Engineer: Which surface of the target does this binder cover?

Analyst: It covers a patch of helices and adjoining loops on the PhnA protein from Bacteroidota. The binder is a nanobody, and residues are numbered sequentially along each chain. Every structure and binding outcome here is a computed prediction, with nothing measured.

Engineer: The target sequence, possibly one domain of the protein, is MSINPQLQNRSNQACELCLNPDSDLNAYTVPPRNESIENQVVLCSECLGQIASGDYTNTHHWRCLEGSIWSEVPSVQVLSYKIMSRLSSTEEWARDTIESVYLDESLVEWANAEDALEAGKVIHKDSFGVVLETGDSVILTQNLNVKGTSYIAPKGTMVRKIKLVPDNADQIEGKINGDTIVILTRFVRKSV

The starting nanobody is QVQLQESGGGLVQPGGSLRLSCAASGFTIGEYATSWVRQAPGEGREWVSSITPKNGIPYYADSVKGRFTIARDNVKNTLYLLMDSLKSDDTAVYYCARLGGRKGGSSWGQGTQVTVSS

Predicted complex (target, then binder):
């Protein structure tokens, strides 16, 4: 039980979701915010275990969220709302609670932020539709001019340890002749 | 400085009624959501009811809906729980709370015992 004394006091030495005392209380940081105390929730092992695994199938346990949503602590409100939002597709009580409570717009954004980031992830694929990852090797499927030089990288050139270009599914980076260049994914195949 | 003190518990027969009171000091009760929470012997704490700040909209756990009424008196700075049709399952220590209250801790009273015995 080595949680911050301010968190011990704020939580009254109990889980901030289910309200039960536990000898193994933990500070949980609600993503995607940092580990500041205002972004943390004190959780018992039961609540933490389900949250960490993403397995919310013990839905009767989560009825405690009908109470914890009333906490003055924004992180507790956000975590409660987030879990009930995930349950709302199957649990009428969770849907009813979410429809009746009011959270500031910024807290709703926080509660949804992790899912929104996941939905916005960009997937890079080679010319044959094979998923590319940073660190992969690729082979050029045609000659490519190296921008800003007279060098032409021939078809068949292997480019190792590529980096994905964030937010542009059509682009990767790799070194050719010591220069890091942007390469279009339609001009490569993933190398095994 | 935030303090909550419960009273009004006691021994009652099934089907009976009780009114619990929670005197608040150090804050204005109408400015915050306030809650009743109970703990039966050998069990965890169970949320019972909450009332919203300002407009005073009540919410209840399914186990007490239709039998319990939460009320707030802003002049007396007091929260109430009116309990009707009491059952043996309602036997518990009842706490008045501001969950996640000021100064980094939940503000809870010491509780009041309600015992429903046949």
């Amino acid at each position: 039980m080595s949680i911050n004394p301010q968190l011990q006091n704020r939580s009254n030495q109990a889980c901030e979701l289910c309200l039960n005392p536990d000898s193994d209380l933990n500070a949980y940081t609600v993503p995607p915010r940092n580990e500041s105390i205002e972004n943390q929730v004190v959780l018992c092992s039961e609540c933490l275990g389900q949250i960490a695994s993403g397995d919310y199938t013990n839905t009767h346990h989560w009825r405690c969220l009908e109470g914890s949503i009333w906490s003055e602590v924004p992180s507790v409100q956000v975590l409660s709302y987030k879990i009930m939002s995930r349950l709302s597709s199957t649990e009428e009580w969770a849907r009813d609670t979410i429809e009746s409570v009011y959270l500031d717009e910024s807290l709703v954004e926080w509660a949804n932020a992790e899912d929104a980031l996941e939905a916005g992830k960009v997937i890079h694929k080679d010319s044959f539709g094979v998923v590319l990852e940073t660190g992969d090797s690729v082979i050029l499927t045609q000659n490519l001019n190296v921008k800003g030089t007279s060098y032409i990288a021939p078809k068949g050139t292997m480019v190792r340890k590529i980096k994905l270009v964030p937010d542009n599914a059509d682009q990767i980076e790799g070194k050719i002749n010591g220069d890091t260049i942007v390469i279009l994914t339609r001009f490569v195949r993933k190398s095994v | 400085q935030v303090q909550l003190q419960e009273s009004g518990g006691g021994l009652v027969q099934p089907g009976g009624s009780l009114r619990l009171s929670c005197a608040a000091s150090g804050f204005t009760i109408g400015e915050y959501a306030t809650s009743w929470v109970r703990q039966a012997p050998g069990e965890g704490r169970e949320w019972v009811s909450s009332i919203t700040p300002k407009n005073g909209i009540p919410y209840y756990a399914d186990s007490v809906k239709g039998r319990f009424t939460i009320a707030r008196d802003n002049v007396k700075n007091t929260l109430y729980l009116l309990m009707d049709s009491l059952k043996s399952d309602d036997t518990a220590v009842y706490y008045c709370a501001r969950l996640g209250g000021r100064k980094g801790g939940s503000s809870w009273g010491q509780g009041t015992q309600v015992t429903v015995s046949s």

How do they meet?

Analyst: In the model, binder Trp47, Ser50, Thr52 and Tyr59 gather around target Trp70, while binder Val37, Arg45, Leu99 and Trp108 surround target Leu19. Binder Asp62 and Arg98 form salt bridges with target Arg63 and Glu72, respectively.

Engineer: Does the first round, T52S/L99Y, enhance binding?

Analyst: Yes, predicted binding improves, and both replacements carry forward. In CDR3, binder Leu99 touches target Leu19 and Ser71, and Tyr99 extends that contact to Gly67 and Ser68, plausibly because a flat ring lies well against such small residues. In CDR2, binder Ser52 meets target Trp70 as threonine does.

The pose shifts, passing the backbone hydrogen bonds with target Ser71 and Glu72 from binder position 99 to Gly100. Binder Ala33 gains contact with target Trp70, while some framework packing on Trp70 and Leu19 disappears. Neither replacement can take sole credit.

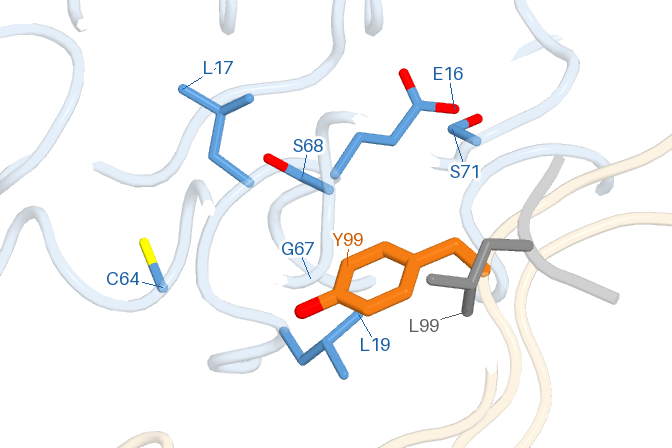
L99Y, with the old side chain gray, the new one orange, and target residues including Leu19, Gly67, Ser68 and Ser71 blue. Throughout, dashed lines are the polar contacts of just the one model drawn; a bond that most other predictions lack is treated as absent in the text.

Engineer: Is it a worse binder after A33F/R102Y than the best design so far?

Analyst: Yes, it is predicted to bind far worse. Beforehand, binder Ala33 in CDR1 rests against target Trp70, and binder Arg102 in CDR3 forms a salt bridge with target Glu72. The variant has no reliable pose, so crowding by phenylalanine and loss of the charge pair are only possible causes.

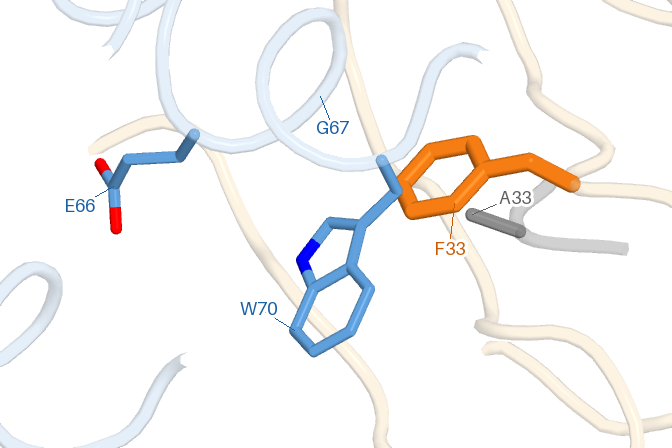
A33F beside target Glu66, Gly67 and Trp70.

Engineer: Does G105P outperform the best design so far?

Analyst: Yes, it does in the prediction, and it is kept. Binder Gly105 in CDR3 only grazes target Asn9 and Arg10, whereas proline packs against Arg10. Binder Asp62 also gains a hydrogen bond to target His60, and binder Tyr99 reaches target Glu16. Proline adds nonpolar surface and restricts the backbone, which may steady the loop.

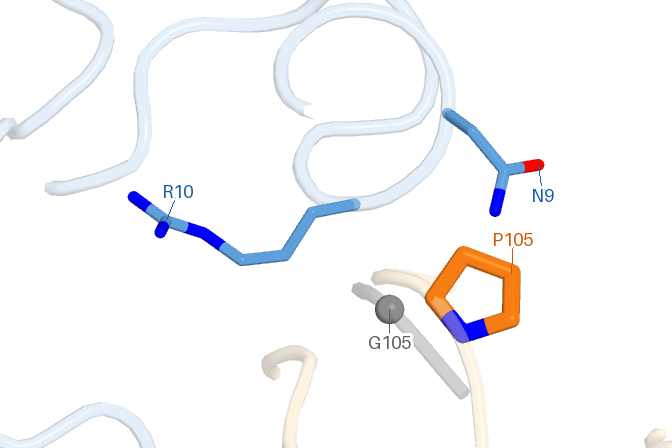
G105P beside target Asn9 and Arg10.

Engineer: Does Y99M/P105G enhance binding?

Analyst: No, it sharply reduces predicted binding, and the model cannot place the nanobody with confidence. The binder gives up both the ring lying across target Leu19, Gly67 and Ser68 and the proline against target Arg10. Flexible methionine and glycine may hold CDR3 less well, though their effects cannot be separated here.

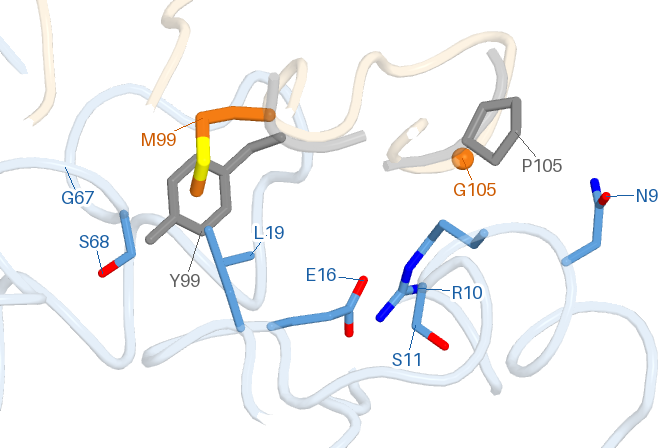
Y99M/P105G with target residues including Arg10, Leu19, Gly67 and Ser68.

Engineer: Is the nanobody a worse binder after G101S/S106P?

Analyst: No, it is expected to bind about the same, and the pair is not adopted. In CDR3, binder Ser101 packs against target Glu72, which glycine only brushes. Binder Pro106 keeps serine's contacts with target Ser11 and Asn12 but loses the backbone hydrogen bond to Arg10, consistent with proline having no amide hydrogen. Contacts with target His60 and Glu16 also go, so gains and losses may cancel.

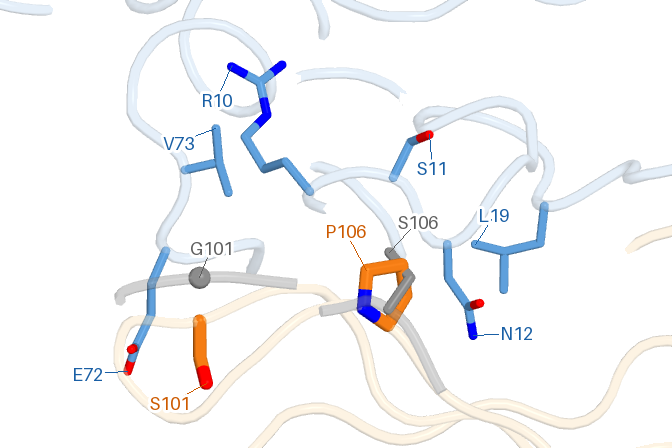
G101S/S106P with target residues including Arg10, Ser11, Asn12 and Glu72.

Engineer: Does G100Y outperform the best design so far?

Analyst: No, it falls far behind in the prediction. Binder Gly100 makes a backbone hydrogen bond to target Ser71, which tyrosine trades for packing against target Arg10 and Val73. Binder Tyr99 also loses target Glu16, and binder Ser106 loses target Ser11. The loop may need glycine's small size or backbone freedom to sit well.

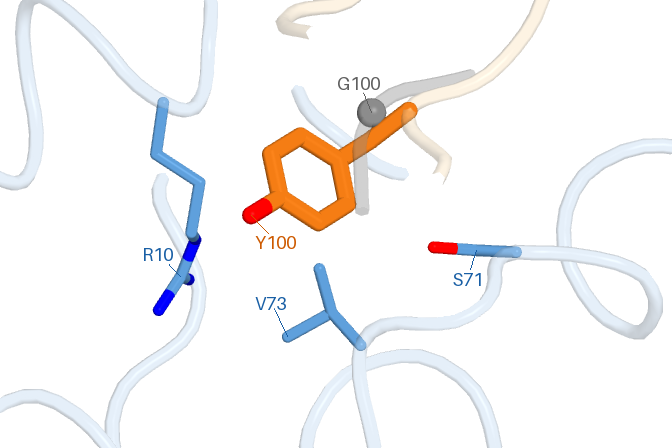
G100Y among target Arg10, Ser71 and Val73.

Engineer: Does S52T/Y99I strengthen binding?

Analyst: No, predicted binding is much weaker, with no dependable pose. Binder position 52, beside target Trp70, merely returns to its starting threonine. That makes isoleucine the likelier problem, since it may not cover target Gly67 and Ser68 as binder Tyr99 does, but this round does not isolate it.

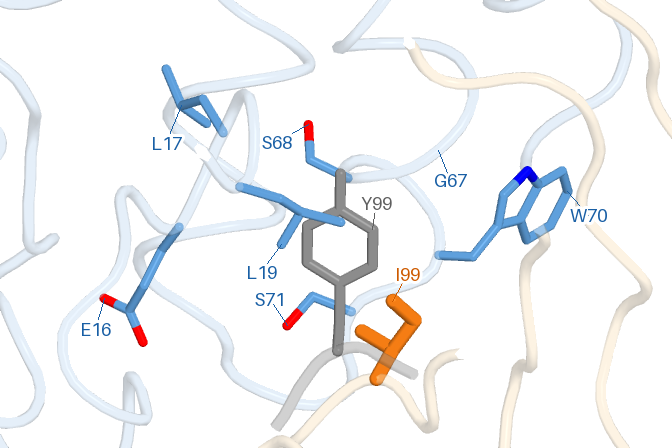
Y99I with target residues including Leu19, Gly67, Ser68 and Ser71.

Engineer: Is binding worse after P53A/G100D?

Analyst: Yes, the computed result is far worse. Before the change, binder Pro53 in CDR2 leans on target Trp70, and binder Gly100 bonds to target Ser71. Alanine offers less packing surface, and aspartate could bring a negative charge near target Glu72. Both explanations are inferences, because the variant's placement is uncertain.

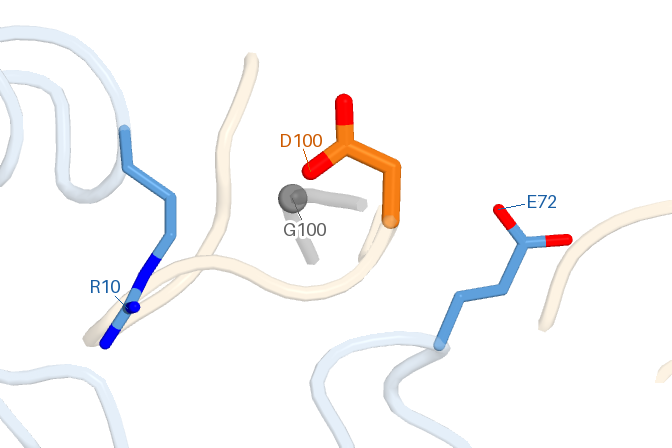
G100D laid onto the earlier design's pose, near target Arg10 and Glu72.

Engineer: Does Y99V alone outperform the best design so far?

Analyst: No, it is predicted to underperform badly, and no convincing complex emerges. Binder Tyr99 spans target Glu16, Leu17 and Leu19 in a loop and Gly67, Ser68 and Ser71 in and just after a helix. It also hydrogen bonds to the backbone of target Leu17. Valine is probably too short to bridge these segments, and it has no hydroxyl. This round isolates the importance of that side chain.

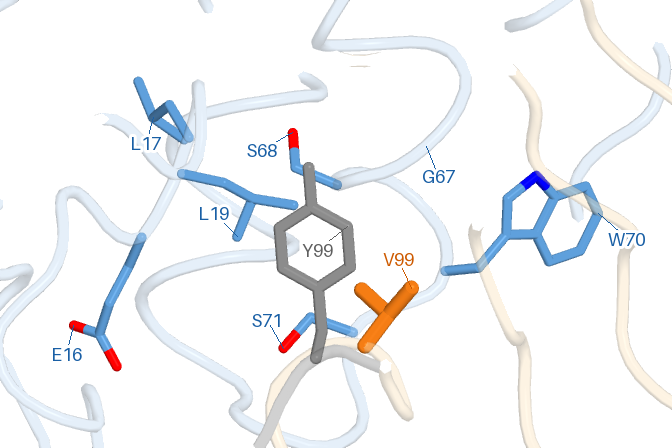
Y99V with target residues including Glu16, Leu17, Leu19 and Ser68.

Engineer: Does S52F enhance binding?

Analyst: No, modelled binding drops steeply, leaving no trustworthy pose. Binder Ser52 already sits against target Trp70. Serine and threonine can both make that contact, so the likely trouble is too little room for a phenyl ring.

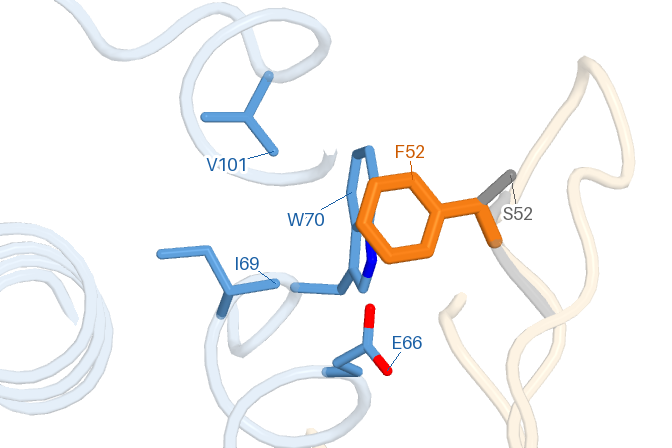
S52F laid onto the earlier design's pose, near target Glu66, Ile69, Trp70 and Val101.

Engineer: Is it a worse binder after Y59N/G101F?

Analyst: Yes, far worse by prediction. In CDR2, binder Tyr59 lies against target Glu66 and Trp70, while asparagine scarcely reaches Glu66. Binder Phe101 adds packing on target Glu72 where glycine has little, and binder Asp62 loses target His60. Either replacement could be responsible, and the contacts do not settle which.

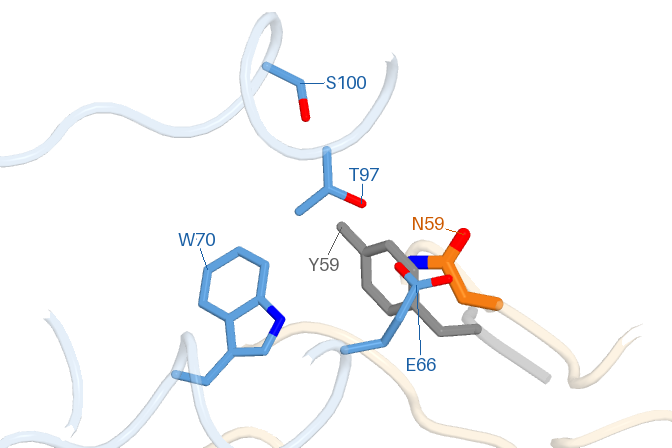
Y59N with target Glu66, Trp70, Thr97 and Ser100.

Engineer: Does G100D/P105A outperform the best design so far?

Analyst: No, its predicted binding is much poorer, and its pose is unresolved. It replaces the binder glycine that bonds to target Ser71 and the proline that meets target Arg10. Each change could disturb the shape of CDR3, but their shares are unknown.

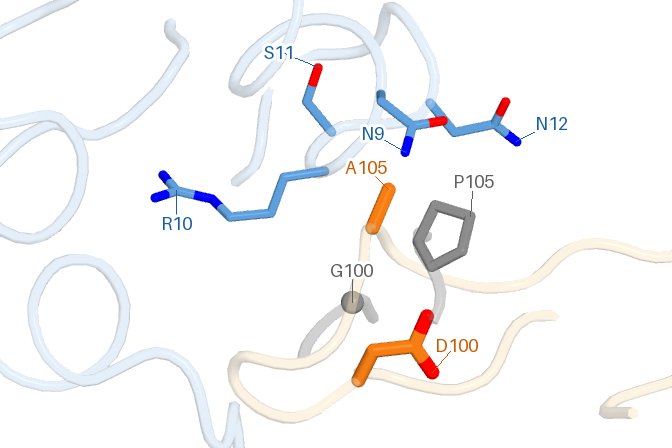
G100D/P105A with target Asn9, Arg10, Ser11 and Asn12.

Engineer: Does S35K improve binding?

Analyst: No, it greatly reduces expected binding. Binder Ser35, at the end of CDR1, lies just within reach of target Gly67. Lysine would probably force a long, charged side chain into a tight space, although there is no reliable pose to confirm that.

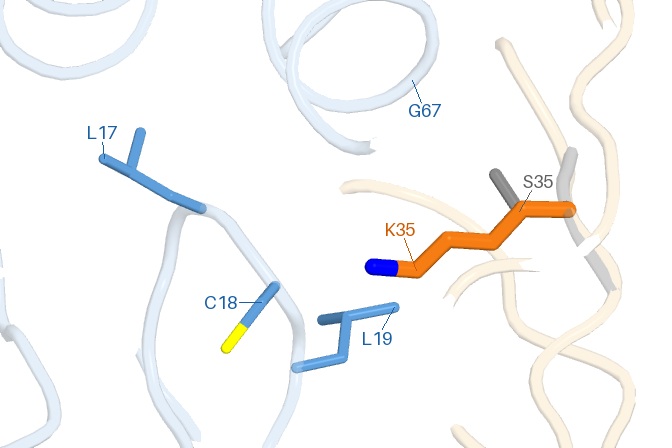
S35K laid onto the earlier design's pose, near target Leu17, Cys18, Leu19 and Gly67.

Engineer: Is the nanobody a worse binder after Y59S/S106L?

Analyst: No, it is predicted to bind better, and both replacements are kept. Binder Leu106 preserves serine's backbone hydrogen bonds to target Arg10 and Asn12 and its packing on Ser11, and adds contact with target Leu19. Binder Ser59 still meets target Glu66 but gives up Trp70. Binder Trp47, Tyr60 and Tyr99 lose contacts with target Glu66, Arg63 and Glu16, respectively. The hydrophobic pairing of two leucines may outweigh those losses, but neither replacement is tested alone.

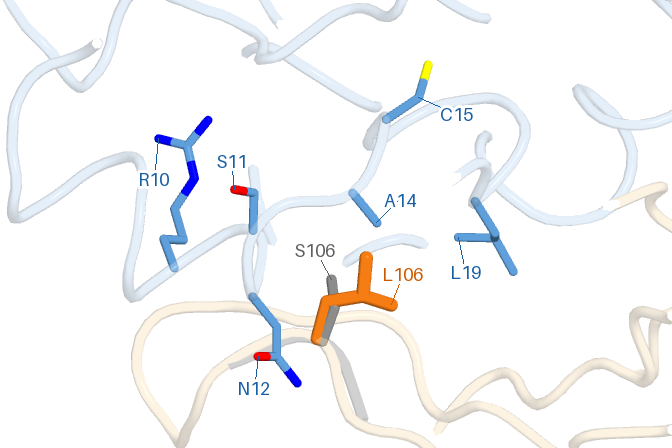
S106L with target residues including Arg10, Ser11, Asn12 and Leu19.

Engineer: Does S59H/G100Y outperform that design?

Analyst: No, the prediction puts it far behind. Binder His59 adds a hydrogen bond to target Glu66. Binder Tyr100 keeps the backbone bond that glycine now makes with target Glu72, and adds packing on target Arg10, Glu72 and Val73. These contacts do not explain the drop, though the earlier result for G100Y alone points toward the tyrosine.

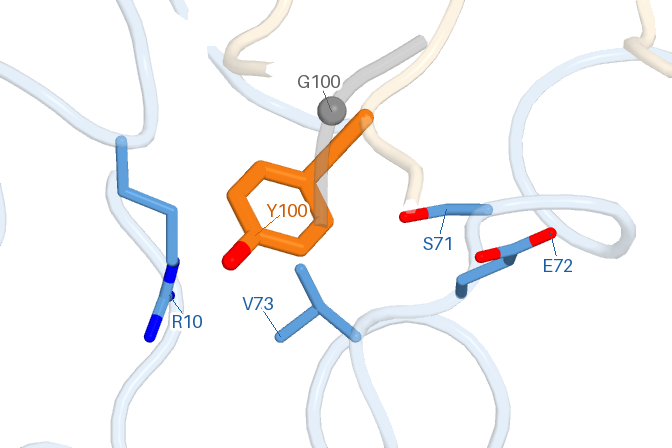
G100Y with target Arg10, Ser71, Glu72 and Val73.

Engineer: Which design is best overall?

Analyst: The one carrying T52S/Y59S/L99Y/G105P/S106L. It has a confidently modelled interface and is predicted to bind far better than the start. Its sequence is QVQLQESGGGLVQPGGSLRLSCAASGFTIGEYATSWVRQAPGEGREWVSSISPKNGIPSYADSVKGRFTIARDNVKNTLYLLMDSLKSDDTAVYYCARYGGRKGPLSWGQGTQVTVSS

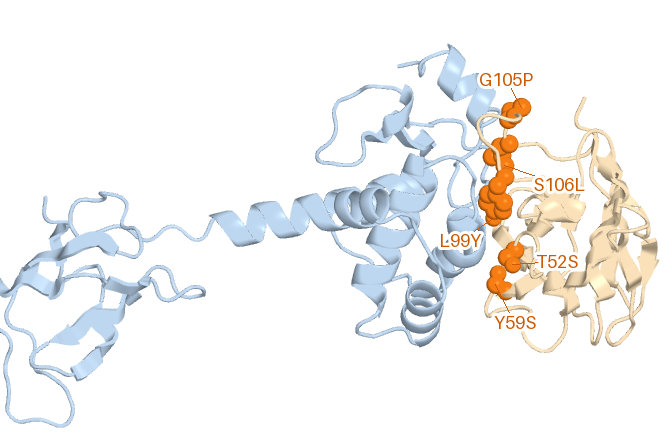
The final complex, with the target pale blue, the binder pale orange, and side chains that differ from the start as orange spheres.

Engineer: What does this target want from a binder?

Analyst: The predictions favor a CDR3 with tyrosine at 99, bridging target Leu19 to Gly67, Ser68 and Ser71, followed by glycine at 100, bonding through its backbone to target Glu72. They favor proline at binder position 105 against target Arg10 and, less certainly, leucine at 106 against target Leu19.

Around target Trp70, they favor compact binder residues such as Ala33, Ser52 and Pro53. The framework contributes too, though it is never varied: binder Val37 meets target Leu19, binder Trp47 and Asp62 meet target Arg63, and binder Arg45 and Trp108 cover the target loop from Asn12 to Pro21.

On the binder, the predictions argue against short aliphatic replacements for Tyr99, giving up Gly100, a bulky ring at 52 and possibly 33, and lysine at 35. They appear to favor a close fit over extra contact from larger side chains.